# Tuning a Minibinder Against a MutT-Family Nudix Hydrolase, One Substitution at a Time

The target is a mutator protein from Cytophaga, a Nudix hydrolase of the MutT family; the sequence shown may be one domain of it.

Target sequence: MVKLFEMKRKSKILFVQKITSQEYRVLLGRRVSNNESFWWIPGGSVEPGETDFEAGIRELDEELFLTAAYSSAIHAYELKNEVPPFIEYESAQAKNIIFMISMIQANDIPLPAIKDEFEELAWFNIDALPANMSKEFAYIQHQLGASVREL

Starting minibinder, the first reference: MPDSLARFLLQGASGREREVTFMAFFAAMKVLRESRQYDRMREAGAPEEEIEKVRRRIDEAEEKGGPRALEIVRFIREEKERTGKPVTSELLN

Folding the sequences together gives this model.
């Protein structure tokens, strides 16, 4: 039975470091699925009753041991009841939203430890993303860099 | 200079005490977030099984955050009620 008028929603949190006026880095996680390895943005499905941002935060907390630098950046928005800047796209099976959070509070930001989902985390220069990005990257490959630089 | 939340979180804190306080603060934020979801789901008549999952996440956050997290939850709720505005802090920017 297909629900033609109801589409799943997914929410993701992209942490961004501005290194210089011309150099930005983003936090990605590497997953292995069906014997394939790919890098993507932490996140997952929105649950009933959640806002998109709440879902992104919940998924992030389920997957990573966030340190103060990451959590403080998120909670500033949460306390104000505001959402960060974001990118939207529609994949074949879900409407997706990616919230972009700038890490302006610390310059040397250690990687979070992993709770679940990922095999490793890494910061990548936005102009030198890994070759094995998720297939979902195709939906936003022309937007991501520009959107990150506008932060 | 320090706002009320920053004063509440960091009064007398050292570097290590600040880390523990921020850990309790992050647990408090999870309690607040999941409590809002719990209330919304009950008002909407969501299935009890799904509501129970949220309640368990609240319980886990309260346990991890301990008494300090509950103090922070109370402070944020009371401050929002007193001012009628969302709580903000320079400390988090």
């Amino acid at each position: 039975m297909v629900k033609l008028f109801e589409m799943k929603r997914k929410s993701k949190i992209l942490f961004v470091q501005k290194i210089t006026s011309q150099e930005y880095r983003v936090l990605l996680g590497r997953r292995v699925s069906n014997n394939e390895s790919f890098w993507w943005i932490p996140g997952g499905s929105v649950e009933p009753g959640e806002t998109d941002f709440e879902a992104g935060i919940r998924e992030l907390d389920e997957e990573l041991f966030l340190t103060a630098a990451y959590s403080s950046a998120i909670h500033a928005y949460e306390l104000k009841n505001e959402v960060p800047p974001f990118i939207e796209y529609e994949s074949a099976q879900a409407k997706n939203i990616i919230f972009m959070i700038s890490m302006i509070q610390a310059n040397d930001i250690p990687l979070p430890a992993i709770k679940d989902e990922f095999e490793e985390l890494a910061w990548f220069n936005i102009d030198a993303l890994p070759a094995n990005m998720s297939k979902e990257f195709a939906y936003i490959q022309h937007q991501l860099g520009a959107s990150v630089r506008e932060l | 200079m320090p706002d009320s939340l920053a004063r509440f979180l960091l009064q007398g804190a050292s570097g290590r005490e600040r880390e523990v306080t921020f850990m309790a603060f992050f647990a408090a934020m999870k309690v607040l977030r999941e409590s809002r979801q719990y209330d919304r789901m009950r008002e909407a008549g969501a299935p009890e099984e799904e509501i129970e999952k949220v309640r368990r996440r609240i319980d886990e956050a309260e346990e991890k955050g301990g008494p300090r997290a509950l103090e922070i939850v109370r402070f944020i709720r009371e401050e929002k009620e007193r001012t009628g505005k969302p709580v903000t802090s320079e400390l988090l920017n």

Every structure and every binding outcome described here was computed, not measured in a laboratory.

## L92Q

The first variant replaced the binder's Leu92, in a loop near the C-terminus, with glutamine. Leu92 had rested against Ser72, Ala76 and Leu79 of the target.

L92Q appeared detrimental to predicted binding. Gln92 held no lasting contact with the target, and the whole modelled pose shifted. The binder's Gln37 did gain a hydrogen bond to the backbone of target Glu50, but that evidently did not compensate. A likely reason is that a polar side chain suited the greasy surface of Ala76 and Leu79 poorly. The reference stayed unchanged.

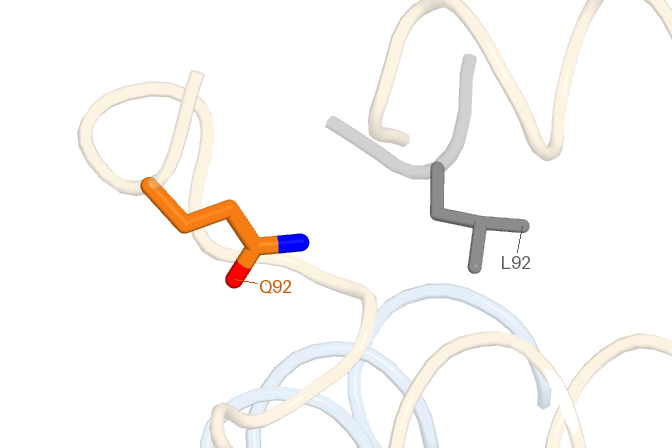
The L92Q substitution in close-up, with the old side chain in gray and the new one in orange; no target residue lies close enough to be drawn. Throughout, dashed lines are the polar contacts of just the one model drawn; only those that persist from model to model count as bonds in the text.

## F22T

Phe22 sits on the binder's first helix, where it only grazed target Ala68. This substitution put the smaller, polar threonine there.

Honestly, the F22T mutant looked like a large step backward in the predictions. The model no longer settled on a trustworthy placement against the target, so no new contacts could be read. The loss of a big aromatic side chain beside Ala68 may have contributed, though so light a contact hardly accounts for so large a drop. F22T was set aside.

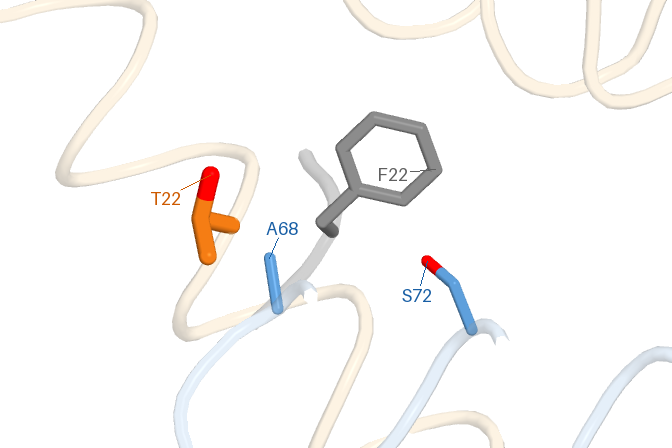
The F22T substitution, shown with target residues Ala68 and Ser72.

## V87I

Val87 lies in a binder loop and made only light contact with Leu79 and Lys80 of the target. Isoleucine is also hydrophobic, and just one carbon larger.

With V87I in place, predicted binding fell sharply. Ile87 still skimmed target Leu79 but no longer reached Lys80. Losing one faint contact does not explain an effect of this size, and the cause remains open. The reference kept Val87.

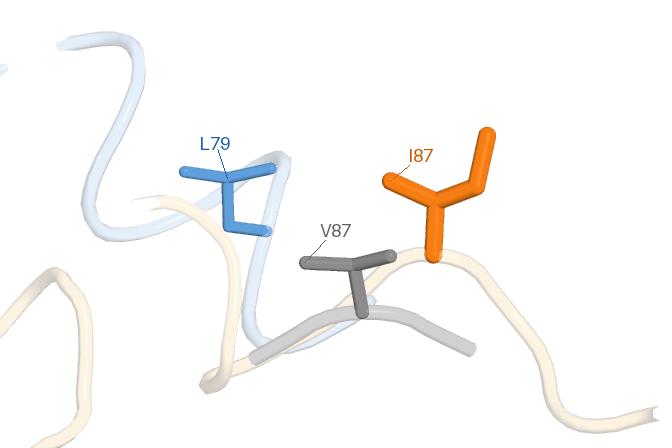
The V87I substitution, shown with target residue Leu79.

## M29K

Met29, on the binder's first helix, lay against His75, Glu78 and Leu79 of the target. The variant exchanged this flexible, uncharged side chain for a positively charged lysine.

Under M29K, binding to the target was predicted to be far worse, and the model found no dependable placement for the binder. Glu78 might have welcomed a positive charge, but Lys29 probably paid a price for bringing that charge close to hydrophobic Leu79. Met29 was retained.

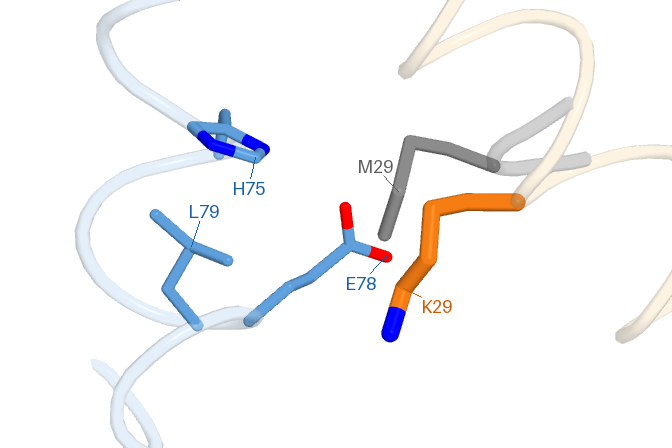
The M29K substitution, shown with target residues His75, Glu78 and Leu79.

## E81R

Glu81 is on the binder's third helix and had no lasting contact with the target. Arginine reversed its charge.

E81R made predicted binding much weaker, and the modelled complex lost its well-defined pose. Since Glu81 did not touch the target, the interface contacts offer no explanation. The substitution was not carried forward.

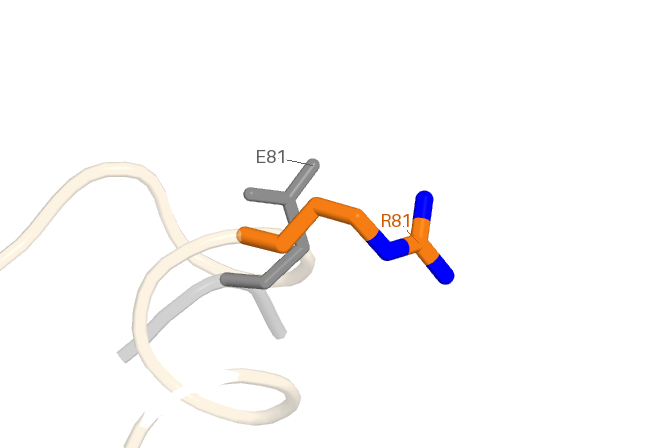
The E81R substitution in close-up; no target residue lies close enough to be drawn.

## K30H

Lys30, on the binder's first helix, formed a salt bridge with target Asp61. Histidine took its place.

K30H appeared strongly detrimental to binding in the predictions, with no reliable pose to examine. Histidine is often neutral near physiological pH, so it was probably a weaker partner for the negative charge of Asp61. The reference kept Lys30.

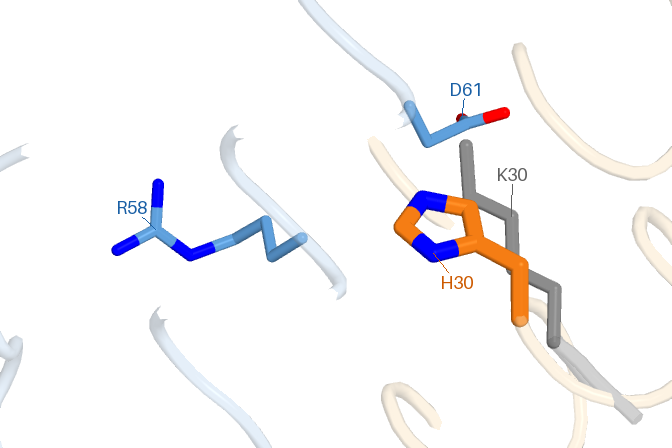
The K30H substitution, shown with target residues Arg58 and Asp61.

## M29L

This variant returned to Met29, which touched His75, Glu78 and Leu79 of the target, and introduced leucine, another hydrophobic residue but a shorter, branched one.

Honestly, the M29L mutant looked like a step backward by prediction. Leu29 kept its contact with target His75 but lost those with Glu78 and Leu79. Nearby, the binder's Phe25 also let go of His75, while Gln37 gained a hydrogen bond to the backbone of target Glu50. Leucine's shorter reach may explain the thinner contact. Met29 stayed.

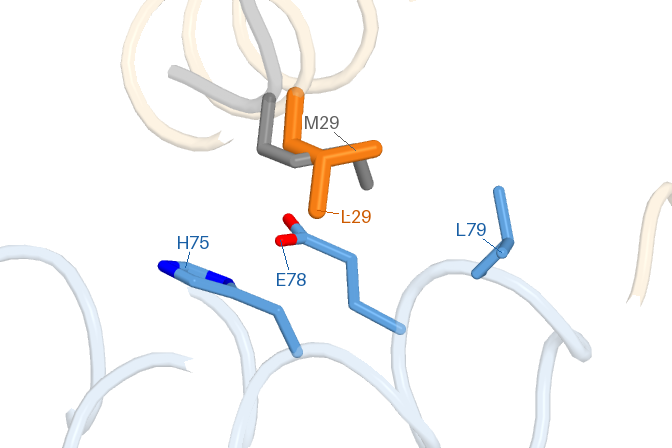
The M29L substitution, shown with target residues His75, Glu78 and Leu79.

## R33Y

Arg33 occupies the binder's first helix. It lay against Glu54 and Ile57 of the target and formed a salt bridge with target Glu78. Tyrosine offered an aromatic ring in place of the positive charge.

With R33Y in place, predicted binding dropped steeply, and no credible pose emerged. The likely problem was that tyrosine, normally uncharged, could not replace arginine's salt bridge in this acidic neighborhood. The reference was unchanged.

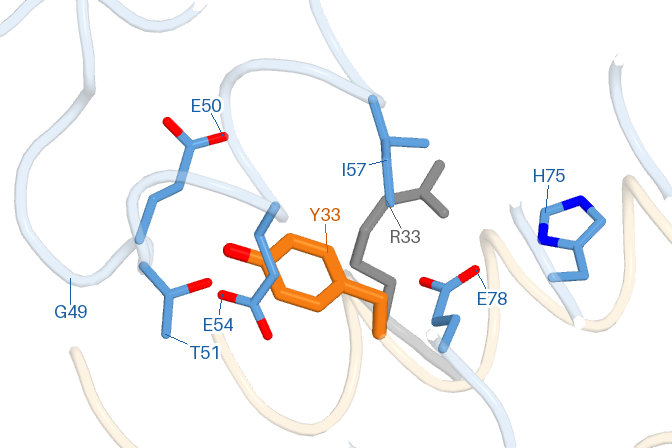
The R33Y substitution, shown with target residues Gly49, Glu50, Thr51, Glu54, Ile57, His75 and Glu78.

## R33Q

The same arginine, with its contacts to Glu54 and Ile57 and its salt bridge to Glu78 of the target, was next replaced by glutamine, which is polar but neutral.

Under R33Q, binding to the target was computed to be far worse, again without a trustworthy pose. Glutamine keeps some hydrogen-bonding ability but not the charge, which suggests that the charge itself mattered here. Arg33 remained in the reference.

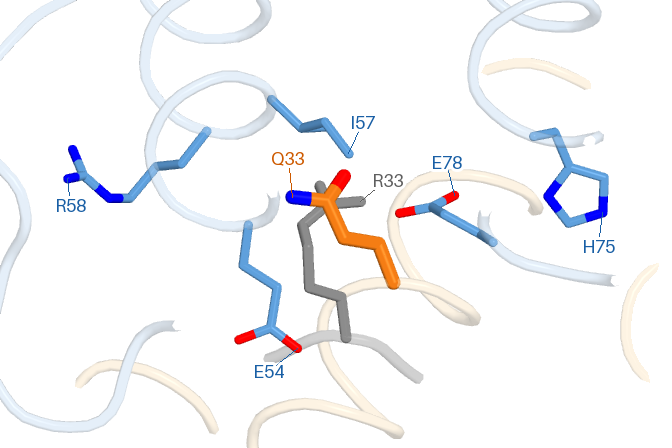
The R33Q substitution, shown with target residues Glu54, Ile57, Arg58, His75 and Glu78.

## R40H

Arg40, further along the binder's first helix, did two jobs: its side chain hydrogen-bonded to the backbone of target Gly49 and formed a salt bridge with target Glu54. Histidine was the replacement.

R40H made predicted binding much weaker, and the model could not place the binder with confidence. Histidine is shorter and less reliably charged, so it was probably ill-suited to doing both jobs. Arg40 was kept.

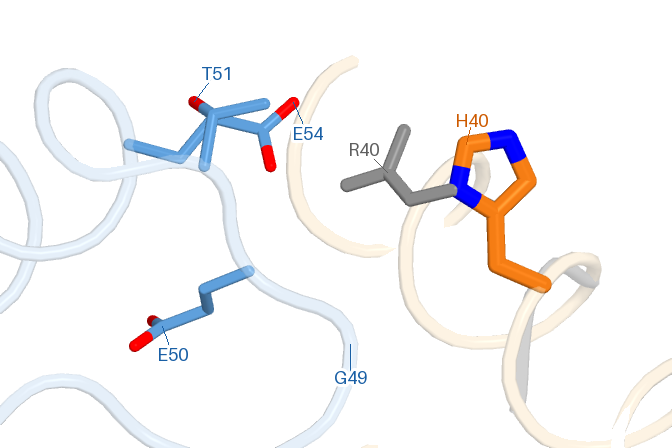
The R40H substitution, shown with target residues Gly49, Glu50, Thr51 and Glu54.

## P86E

Pro86, in a binder loop, rested on target Lys80. Glutamate replaced this rigid, uncharged residue with a negatively charged one.

P86E appeared beneficial to binding in the predictions. Glu86 lay against both Lys80 and Asn81 of the target. Elsewhere, the binder's Gln37 gained a hydrogen bond to Glu47, Arg40 packed against Gly49, and Met41 reached Pro48. Attraction between Glu86 and the positively charged Lys80 is a plausible contributor. The variant carrying P86E became the new reference.

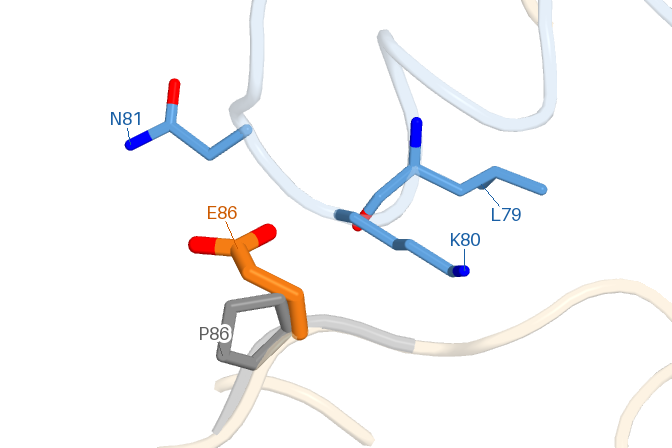
The P86E substitution, shown with target residues Leu79, Lys80 and Asn81.

## L92A

In the updated reference, the binder's Leu92 touched Ser72 and Ala76 of the target. Alanine preserved the nonpolar character but removed most of the side chain.

Honestly, the L92A mutant looked like a big step backward in the modelling. Ala92 made no lasting contact with the target. The binder's Phe25 lost Leu79, Gln37 lost its hydrogen bond to Glu47, and Met41 lost Pro48. Alanine was probably too small to fill leucine's place. The reference kept Leu92.

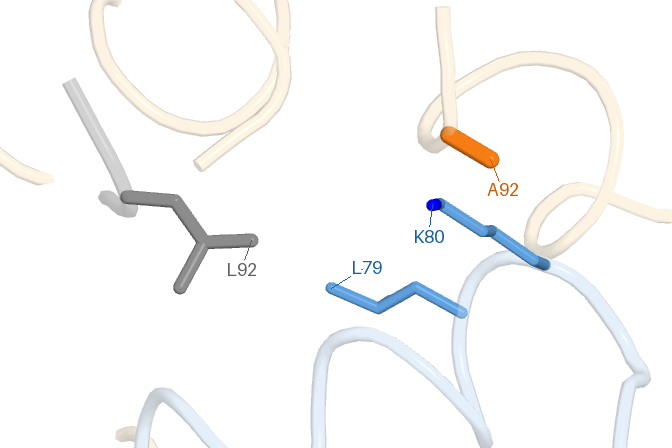
The L92A substitution, shown with target residues Leu79 and Lys80.

## F26S

Phe26, on the binder's first helix, lay against Asp61, Leu66, Ser71 and His75 of the target. Serine exchanged its broad aromatic ring for a small polar group.

With F26S in place, predicted binding fell. Ser26 only skimmed target Ser71 and His75, and the salt bridge between the binder's Arg36 and target Glu78 disappeared. The simplest inference is that serine was too small to cover the surface phenylalanine had covered. Phe26 was retained.

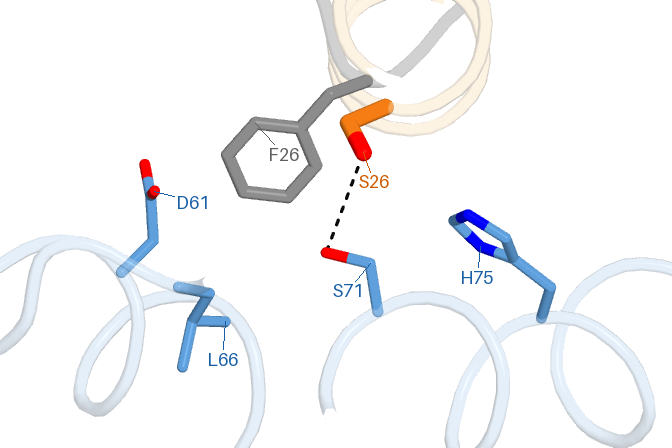
The F26S substitution, shown with target residues Asp61, Leu66, Ser71 and His75.

## E34L

Glu34, also on the binder's first helix, came only lightly near target Arg58. Leucine removed its negative charge and added a hydrophobic side chain.

Under E34L, binding to the target was predicted to be better. Yet Leu34 made no steady contact of its own, and the binder's Gln37 lost its hydrogen bond to target Glu47. The contacts therefore do not explain the gain. E34L joined P86E in the reference.

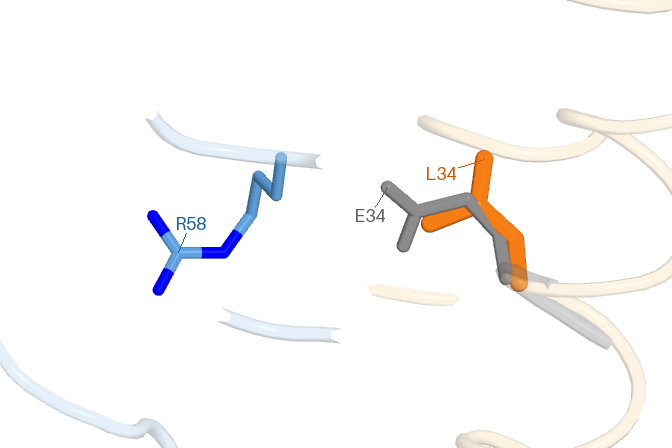
The E34L substitution, shown with target residue Arg58.

## R40L

Arg40 was tested again. In this reference it hydrogen-bonded to the backbone of target Gly49, packed against that same glycine, and formed a salt bridge with target Glu54. Leucine is hydrophobic and uncharged.

R40L made binding much weaker by prediction, and no dependable pose was found. Leucine can neither pair with the charge of Glu54 nor hydrogen-bond through its side chain, which probably accounts for much of the loss. Arg40 stayed.

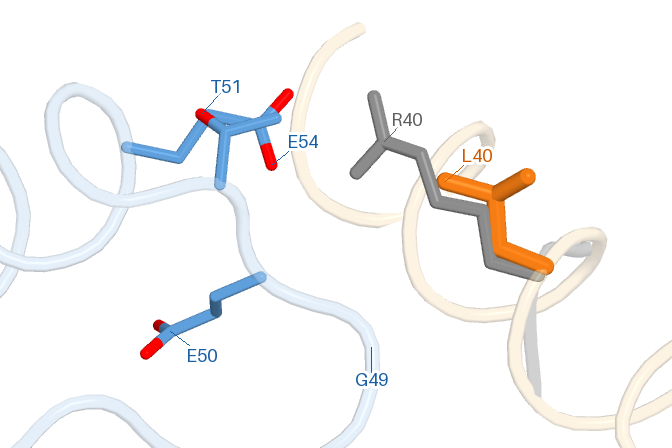
The R40L substitution, shown with target residues Gly49, Glu50, Thr51 and Glu54.

## L5D

Leu5, in a loop near the binder's N-terminus, rested on target Leu79. Aspartate replaced it with a negatively charged side chain.

L5D appeared beneficial to binding, according to the model. Asp5 itself held no lasting contact, but the surroundings rearranged: the binder's Phe8 settled against Ala68 and Ser72 of the target, and Phe22 against Thr67, while Phe26 gave up Ala68, Ser71 and His75. One possible reading is that these new aromatic contacts outweighed the lost ones. L5D was added to the reference.

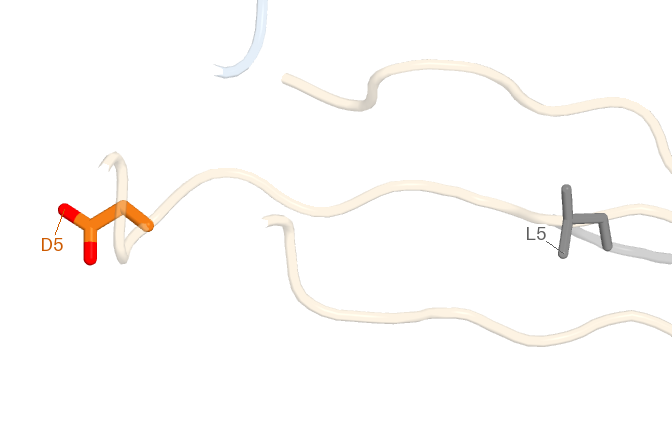
The L5D substitution in close-up; no target residue lies close enough to be drawn.

## M29T

Met29 still lay against His75, Glu78 and Leu79 of the target. Threonine is smaller and more polar.

Honestly, the M29T mutant looked like a wash in the predictions. Thr29 merely brushed the same three residues, but the binder's Asp3 gained contact with target Thr67, and Phe8 with His75. Those gains may have offset the thinner contact at position 29. The reference kept Met29.

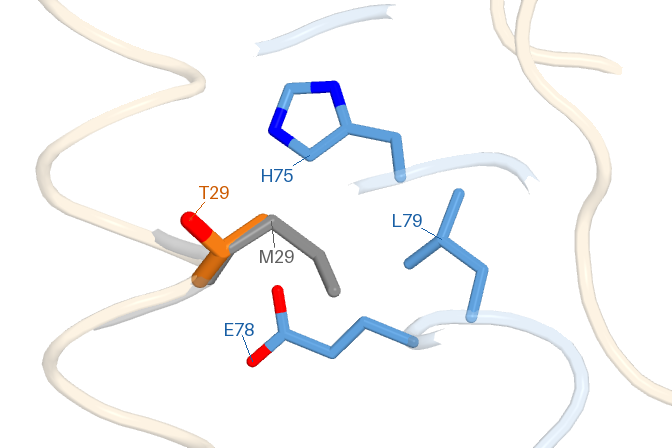
The M29T substitution, shown with target residues His75, Glu78 and Leu79.

## The final design

The best design overall combined P86E, E34L and L5D, and was predicted to bind far better than the starting minibinder.

Final sequence: MPDSDARFLLQGASGREREVTFMAFFAAMKVLRLSRQYDRMREAGAPEEEIEKVRRRIDEAEEKGGPRALEIVRFIREEKERTGKEVTSELLN

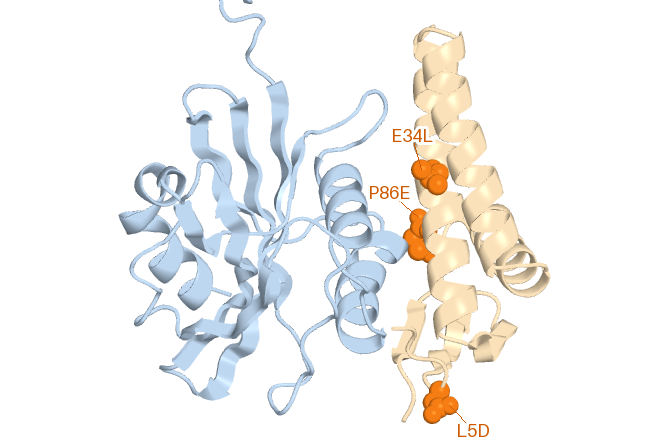
The whole final complex, with the target in pale blue, the binder in pale orange and the substituted side chains as orange spheres.

## What this target wants from a binder

The predictions favor a first helix that brings positive charge to the target's acidic residues. Arg33 faces Glu78, Arg40 faces Glu54 and the backbone of Gly49, and Lys30 faces Asp61. No replacement tried at these positions was tolerated, whether aromatic, neutral polar, hydrophobic or histidine. Arg36, which pairs with Glu54, and Gln37, which hydrogen-bonds to the backbone of Pro48, also belong to this network, but neither was substituted.

Beside that network, the predictions favor large aromatic side chains. Phe22 and Phe26 both fared worse when replaced by small polar residues, and in the final model Phe8, Phe22 and Phe25 cover the surface from Thr67 to Leu79. Position 29 is subtler: lysine was strongly disfavored and leucine disfavored, yet threonine was neutral in the later background. Leucine was preferred to glutamine or alanine at position 92, though both were tested before L5D rearranged the interface.

Near target Lys80, the predictions favor an acidic residue at position 86. Leu34 and Asp5 also helped, but neither touches the target steadily, so they are better treated as observations than as rules. V87I and E81R carry a similar caution: both are best avoided here, even though the contacts do not show why.